Interviewer: How does a nanobody grip a surface of strands and loops where aromatic and aliphatic side chains lie among charged ones? Covering the greasy parts risks burying a charge without a partner. The target is CcmA, a bacterial protein involved in cell shape determination.

Target sequence: MFNKDEKIKIKDAETIIGPSVKVKGEFNGQGDIIIEGIFEGTLKTANALYVGDKAKVKADIEAKDARVGGEIIGNLKLRGYLEIGPVAKIFGDIEATSLSVAQGAIINGDIKMSHEKQPAAKNGKADETNE

Starting nanobody: EVQLVESGGGLVQPGGSLTLSCAASGFRFDLYGMAWYRQAPGKKRELVAGITAFGVTKYMDSVKGRFTISRDNAKNSVYLQMNSLRAEDTAVYYCAAARFLRSPPAYWGQGTLVTVSS

Folding the sequences together gives this model.
């Protein structure tokens, strides 16, 4: 009987822009977008945006959630959560409902925290301790 | 097929230590936050500790200072070091994966039993 662990499933993203790809223009999507290369222009999705550690994005961004590992020049307008990695560099303004920042990130711009996504249950707030 | 396989559970005396391991396969491990949940008999499953894709950690209050979550992306594995164990830590511990820790987990392991008893 063969071990099913050997199967690799890639179903987590609707769009992947690989590390050797450069795209310029307007991108509007509904699903998750992974950017590992270079993107310039306008980037919108109804769901999550992932910017890889070596990615360079010069764009205005609208998304639900985002994880940023690389460089962004432009403004991020998120309806939800933003994770920022230790080598991330963000030059522009950020709007999100909550924020997680790894040690070492560079953020140069204004941060606006939108309205609370959902009140935690009373006394059930294990508050975000993200720094 | 996605799999999360926990190991390292067992019986331990109060004050003792255990290390739980979770081996992941079938998905892009580097894109996921990982977490340990636990469920004691008759209780709801609760988040014990989480670690984001970037390594930022989060703990429930009762385990802070005693438990340490870590991950090794080269081995597609996440760990929970449990020190100074107490009777109330007795539970089935589950490994879980979520794109964002604030989201419900997309994948669950089968669980490993930890019993803390004199």
């Amino acid at each position: 009987m063969f071990n099913k662990d050997e199967k690799i499933k890639i179903k987590d993203a609707e769009t992947i822009i690989g590390p050797s790809v450069k795209v310029k223009g307007e991108f509007n999507g509904q699903g998750d977008i992974i950017i590992e290369g270079i993107f310039e222009g306008t980037l919108k999705t109804a769901n999550a945006l992932y910017v890889g550690d070596k990615a360079k994005v010069k764009a205005d961004i609208e998304a639900k959630d985002a994880r940023v590992g690389g460089e962004i020049i432009g403004n991020l307008k998120l309806r939800g959560y933003l994770e920022i990695g230790p080598v991330a560099k963000i030059f522009g303004d950020i709007e999100a409902t909550s924020l997680s920042v790894a040690q070492g990130a560079i953020i140069n711009g204004d941060i606006k925290m939108s309205h609370e996504k959902q009140p935690a249950a009373k006394n059930g707030k294990a508050d975000e301790t993200n720094e | 097929e996605v799999q999360l396989v926990e190991s390292g559970g067992g019986l331990v005396q109060p004050g003792g230590s255990l290390t739980l391991s979770c081996a992941a396969s079938g998905f892009r491990f580097d894109l996921y936050g990982m977490a340990w949940y636990r469920q004691a008999p008759g209780k709801k499953r609760e988040l014990v500790a989480g670690i984001t894709a970037f390594g930022v950690t989060k703990y429930m209050d009762s385990v802070k200072g005693r438990f340490t979550i870590s991950r090794d992306n080269a081995k597609n594995s996440v760990y929970l070091q449990m020190n100074s164990l107490r009777a109330e830590d007795t539970a089935v511990y589950y490994c879980a994966a979520a794109r964002f820790l604030r989201s419900p987990p997309a994948y669950w392991g089968q669980g490993t039993l930890v019993t803390v008893s004199s």

Designer: The structures and outcomes here are all computed estimates, and none has been measured. Numbering runs sequentially along each chain, without an antibody scheme. Each variant is built on and compared with the best design so far, the reference.

Interviewer: What does L31Y+A53S do?

Designer: It is predicted to stabilize the complex. In CDR1, Leu31 offers only a backbone hydrogen bond to target Arg67, whereas Tyr31 lies against target Ile34, Tyr50 and Arg67 and hydrogen-bonds to Glu36. In CDR2, Ser53 keeps alanine's contact with target Arg67 and adds hydrogen bonds to it and Glu83. Either replacement could be responsible, and both enter the reference.

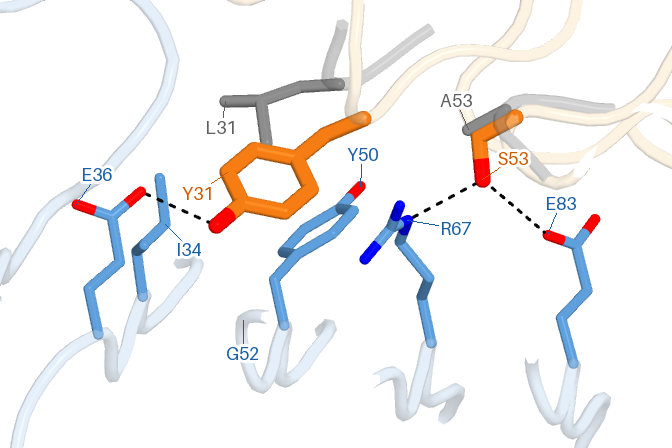
L31Y+A53S, with old side chains gray, new ones orange, and target residues including Ile34, Glu36, Arg67 and Glu83 blue. In every panel, a dashed line is a polar contact in that particular model; the text follows the consensus of the predictions, so the two can differ.

Interviewer: And F54M+R102I?

Designer: This is predicted to destabilize the complex strongly, and no reliable pose emerges. In the reference, Phe54 of CDR2 nestles against target Arg67 to Gly69 and Glu83 to Pro86, while Arg102 of CDR3 touches target Tyr81 and hydrogen-bonds to Ser98. Flexible methionine may substitute poorly for a flat ring, though isoleucine could also contribute.

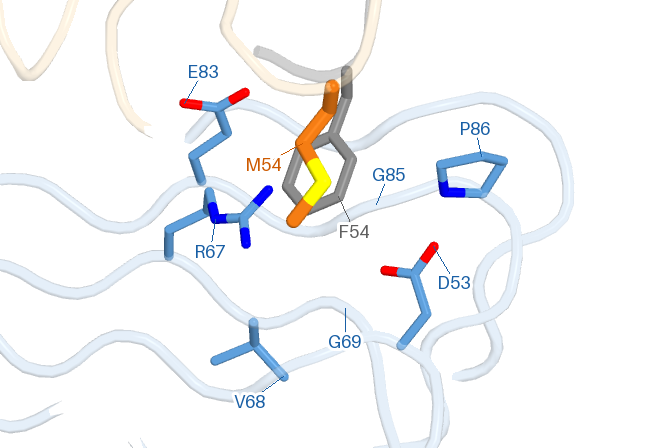
F54M beside target Arg67, Val68, Gly69 and Pro86.

Interviewer: What about Y31L+S53G?

Designer: Strong destabilization is predicted, without a dependable structure. The binder gives up the Tyr31 ring and the Ser53 hydroxyl. Since the starting design docks with Leu31, I suspect glycine, which leaves no side chain against target Arg67 and may loosen CDR2.

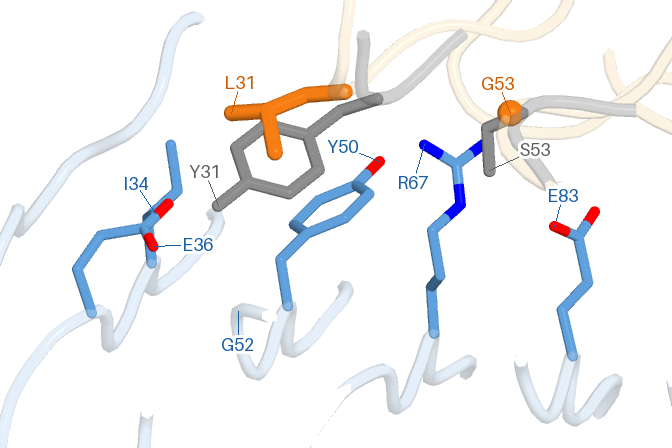
Y31L+S53G near target Ile34, Glu36, Arg67 and Glu83.

Interviewer: How does S53A+R99F fare?

Designer: It is predicted to destabilize the complex greatly, leaving the pose uncertain. Alanine cannot make serine's side-chain hydrogen bonds, and phenylalanine in CDR3 cannot reproduce Arg99's salt bridge to target Asp32 or hydrogen bond to Asn47. The starting binder accommodates Ala53, so the bulky ring seems the likelier problem.

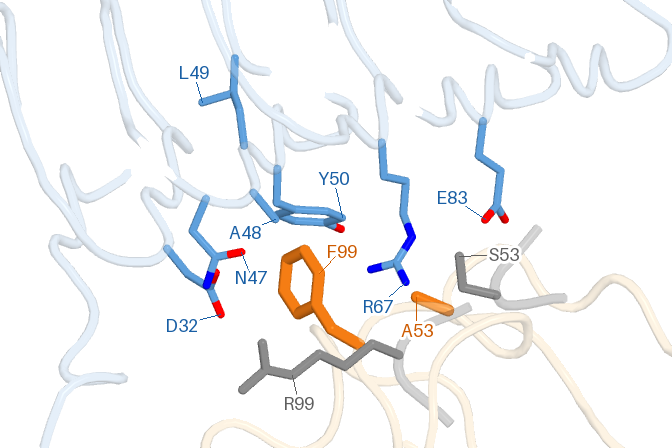
S53A+R99F with target Asp32, Asn47, Arg67 and Glu83.

Interviewer: Suppose the replacements are R28H+F54L?

Designer: The prediction is a much less stable complex, with no trustworthy placement. Histidine, shorter and mostly neutral, is unlikely to keep the salt bridge from Arg28 in CDR1 to target Glu36. Binder Leu54 stays hydrophobic but lacks a broad aromatic face. Their effects cannot be separated.

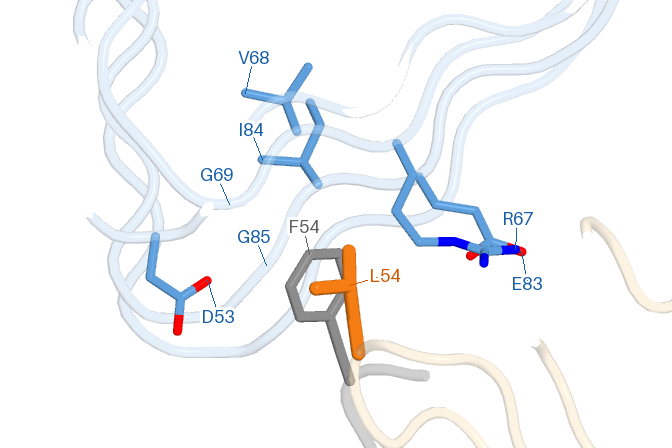
F54L among target Arg67, Val68, Ile84 and Gly85.

Interviewer: What happens with Y31A+R99P?

Designer: That variant is predicted to destabilize the complex severely, and its docking is unresolved. Alanine is probably too small to cover the target surface beneath binder Tyr31. Proline removes the charge facing target Asp32 and restricts the CDR3 backbone, but this pair alone cannot show whether that matters.

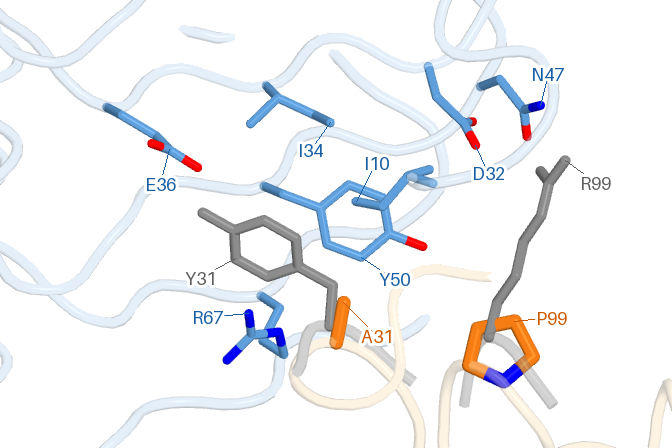
Y31A+R99P near target Asp32, Ile34, Glu36 and Tyr50.

Interviewer: And moving a hydroxyl between rings, with Y31F+F54Y?

Designer: It is predicted to destabilize the complex. Binder Phe31 still meets target Ile34 and Tyr50 but loses the hydrogen bond to Glu36. Binder Tyr54 now hydrogen-bonds to the backbone of target Val68 and Gly69, where phenylalanine simply rests against them. Those bonds may not repay the cost of stripping water from the hydroxyl.

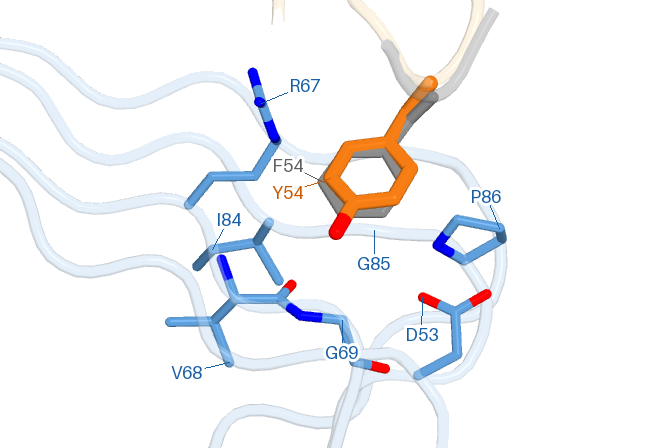
F54Y beside target Val68, Gly69, Gly85 and Pro86.

Interviewer: What comes of F27R+T52N?

Designer: Predicted stability is essentially unchanged, so the reference stays. Position 27 in CDR1 merely grazes the target, at Asp12 before and Ile16 after. In CDR2, Asn52 keeps threonine's contact with target Glu83 and adds a hydrogen bond to target Ser100, while binder Phe100 loses touch with target Tyr81. Gains and losses may cancel.

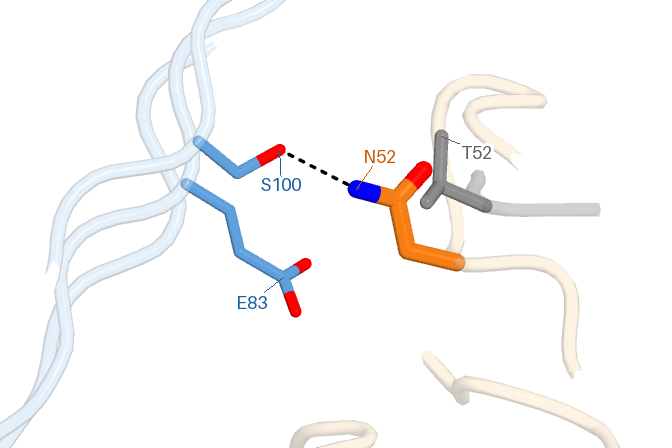
T52N with target Glu83 and Ser100.

Interviewer: How about S53V+F100Q?

Designer: This pair is predicted to destabilize the complex. In the reference, Phe100 of CDR3 sits against target Ala48, Asp65, Ala66, Arg67, Tyr81 and Glu83. The variant docks differently, with binder Val53 touching target Asn75, and binder Gln100 hydrogen-bonding to that residue and touching target Gly92. Losing both ring and hydroxyl plausibly makes the original site less attractive.

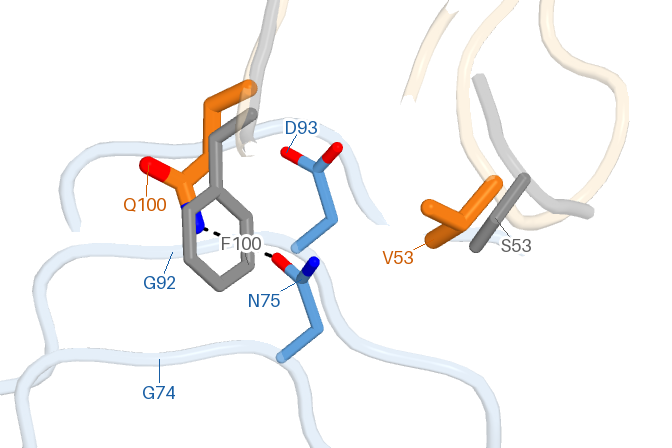
S53V+F100Q near target Asn75 and Gly92, with the old binder laid onto the new pose.

Interviewer: What does F27L+F54S give?

Designer: A large predicted destabilization, with no clear binding geometry. Binder Phe27 hardly reaches the target, so I suspect Ser54, a small polar residue that would leave much of the ring's space empty.

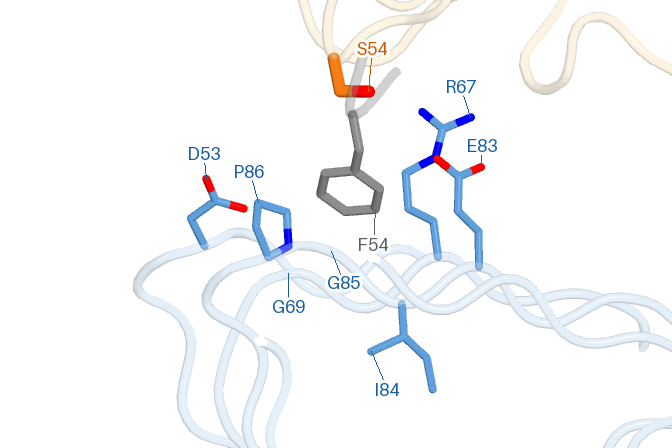
F54S among target Arg67, Gly69, Ile84 and Pro86.

Interviewer: And V56I+R99F?

Designer: It is predicted to destabilize the complex sharply, and no pose is convincing. Val56 in CDR2 only brushes target Ser100, whereas binder Arg99 pairs with target Asp32. Both variants carrying Phe99 fare badly, suggesting that a ring fits poorly there, although neither isolates it.

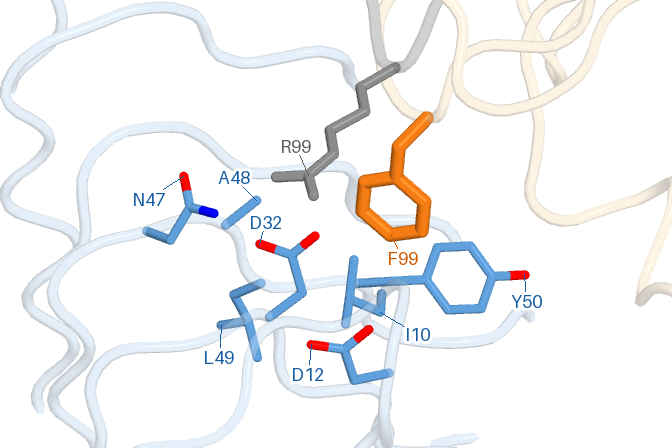
R99F near target Asp32, Asn47 and Tyr50.

Interviewer: What about R99P+R102S?

Designer: This variant is predicted to stabilize the complex and becomes the reference. Binder Pro99 trades arginine's bonds to target Asp32 and Asn47 for contact with Tyr50. Binder Ser102 stays against target Tyr81 but loses the hydrogen bond to Ser98, and the backbone of binder Leu101 gains one to target Glu83. Perhaps CDR3 settles better against the strands. Neither arginine appears essential, which casts suspicion on alanine in Y31A+R99P.

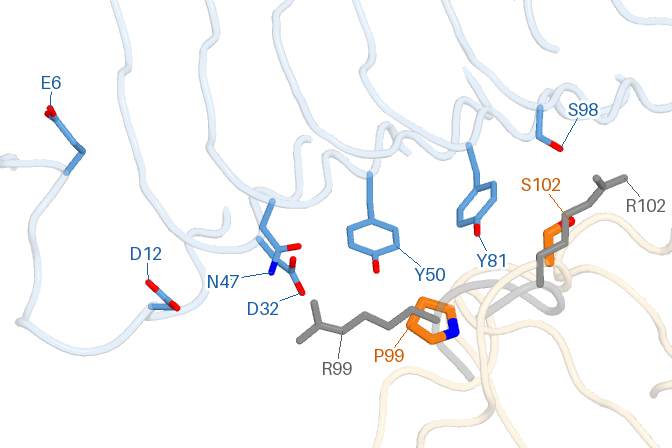
R99P+R102S with target Asp32, Tyr50, Tyr81 and Ser98.

Interviewer: How does V56I+F100T compare?

Designer: It is predicted to destabilize the complex heavily, with no credible docking. In this reference, binder Val56 touches target Ala102, and binder Phe100 spans a patch that includes target Tyr50, Arg67 and Tyr81. Short, branched threonine probably cannot cover it.

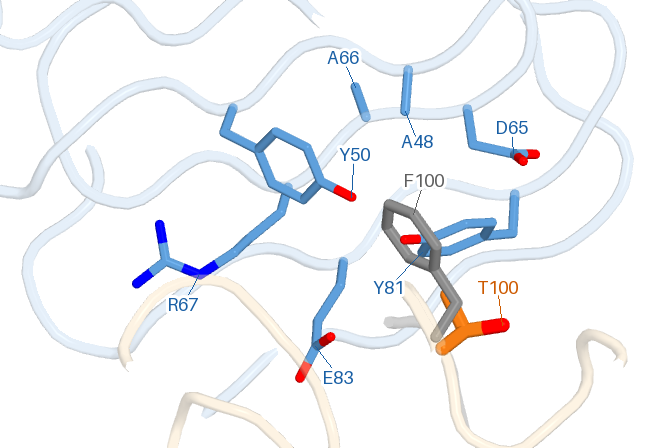
F100T among target Ala48, Tyr50, Arg67 and Tyr81.

Interviewer: And F100T+P104R?

Designer: Again the complex is predicted to be far less stable, its arrangement undetermined. Pro104 in CDR3 has no lasting target contact, although it could shape the loop. Thr100 is common to this variant and the previous one, which strengthens the case for the binder's ring.

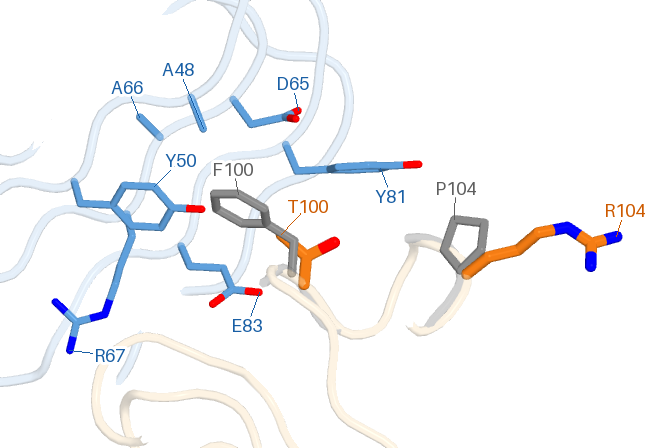
F100T+P104R near target Tyr50, Arg67 and Tyr81, with the variant laid onto the earlier design's pose.

Interviewer: What happens with Y31L+T52N?

Designer: It is predicted to stabilize the complex, and both replacements carry forward. The pose shifts. Binder Leu31 keeps only target Arg67 from tyrosine's contacts, while binder Asn52 remains against target Glu83 and adds a hydrogen bond to Ser100. That bond may help, though it also appears in the neutral F27R+T52N. Tyrosine's wider contacts seem dispensable in this setting.

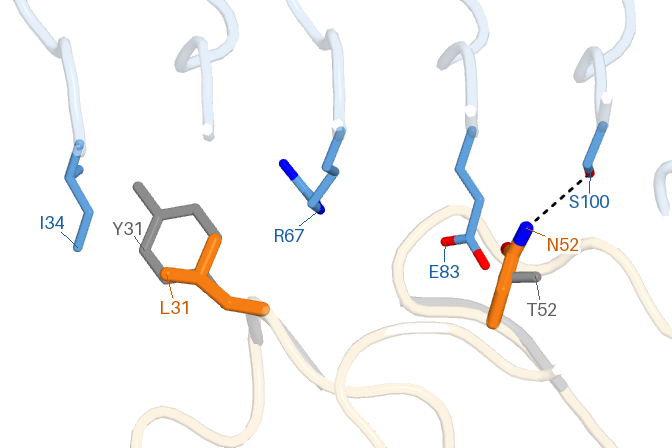
Y31L+T52N near target Ile34, Arg67, Glu83 and Ser100, with the old binder laid onto the new pose.

Interviewer: Suppose we take N52T+F54E?

Designer: That is predicted to destabilize the complex greatly, leaving no reliable model. Threonine gives up asparagine's bond to target Ser100, but earlier references accommodate it. Binder Glu54 is more suspect, since it would replace a ring with a negative charge near target Glu83.

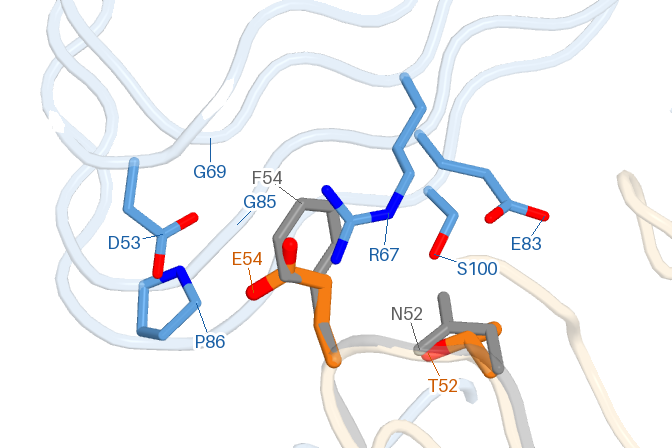
N52T+F54E near target Arg67, Glu83 and Ser100, with the variant laid onto the earlier design's pose.

Interviewer: What does V56Y+L101N do?

Designer: Strong destabilization is predicted. Binder Tyr56 loses valine's contact with target Ala102 and finds no steady partner, while Asn101 in CDR3 keeps the backbone bond to target Glu83. The pose shifts, and despite new packing by binder Leu31 and Ser53, Asn52 loses its bond to target Ser100. Target Tyr81 also loses a backbone bond from binder Ser102 and contact with binder Ser103. Tyrosine may be too bulky here.

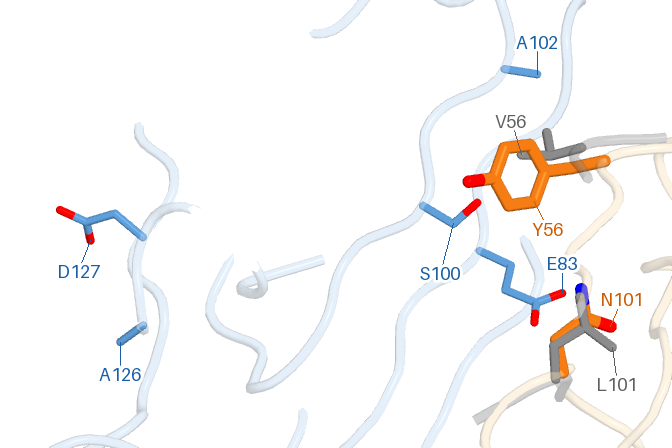
V56Y+L101N with target Glu83, Ser100 and Ala102.

Interviewer: And V56I+L101A?

Designer: It is predicted to destabilize the complex. Binder Ile56 still touches target Ala102, and binder Ala101 retains the backbone bond to target Glu83. The pose shifts and binder Ser53 gains packing against target Arg67, so the contacts do not explain the loss.

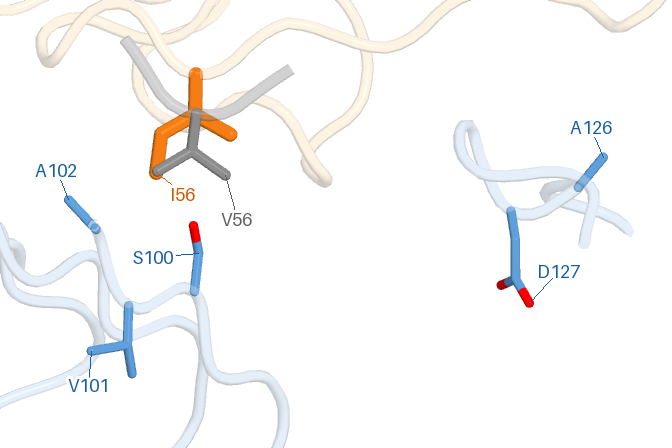
V56I beside target Ser100, Val101 and Ala102.

Interviewer: Which design is best overall?

Designer: The reference produced by Y31L+T52N, which differs from the start by T52N+A53S+R99P+R102S. Its complex is predicted to be far more stable than the starting one, with moderate confidence in the modelled interface.

Its sequence: EVQLVESGGGLVQPGGSLTLSCAASGFRFDLYGMAWYRQAPGKKRELVAGINSFGVTKYMDSVKGRFTISRDNAKNSVYLQMNSLRAEDTAVYYCAAAPFLSSPPAYWGQGTLVTVSS

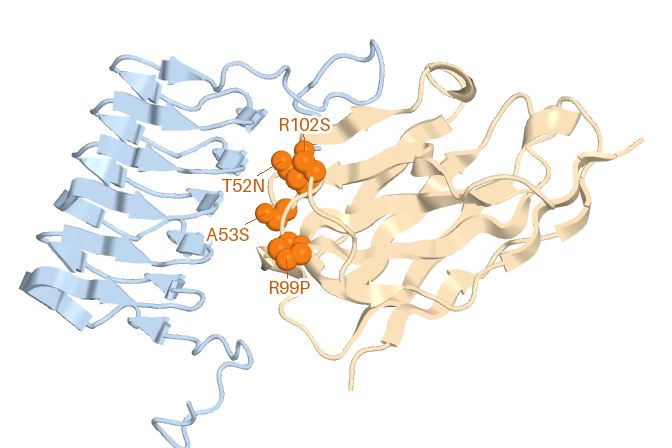
The whole final complex, with the target pale blue, the binder pale orange, and side chains that differ from the start as orange spheres.

Interviewer: What does this target want from a binder?

Designer: The predictions favor two phenylalanines, both touching target Arg67 and Glu83. Binder Phe54 extends toward target Gly69 and Pro86, and binder Phe100 toward target Tyr50 and Tyr81. Around them, small neutral polar side chains supply hydrogen bonds, from binder Ser53 to target Arg67 and from binder Asn52 to target Ser100. Binder Leu31 and Val56 add modest hydrophobic contacts. In CDR3, Pro99 with Ser102 is favored over the two arginines, with Leu101 retained and the loop's backbone bonding to target Tyr81 and Glu83.

Because replacements come in pairs, individual preferences remain inferences. Still, the predictions argue against replacing either phenylalanine, and against binders with aromatic bulk at 56 or 99, alanine at 31, or glycine or valine at 53.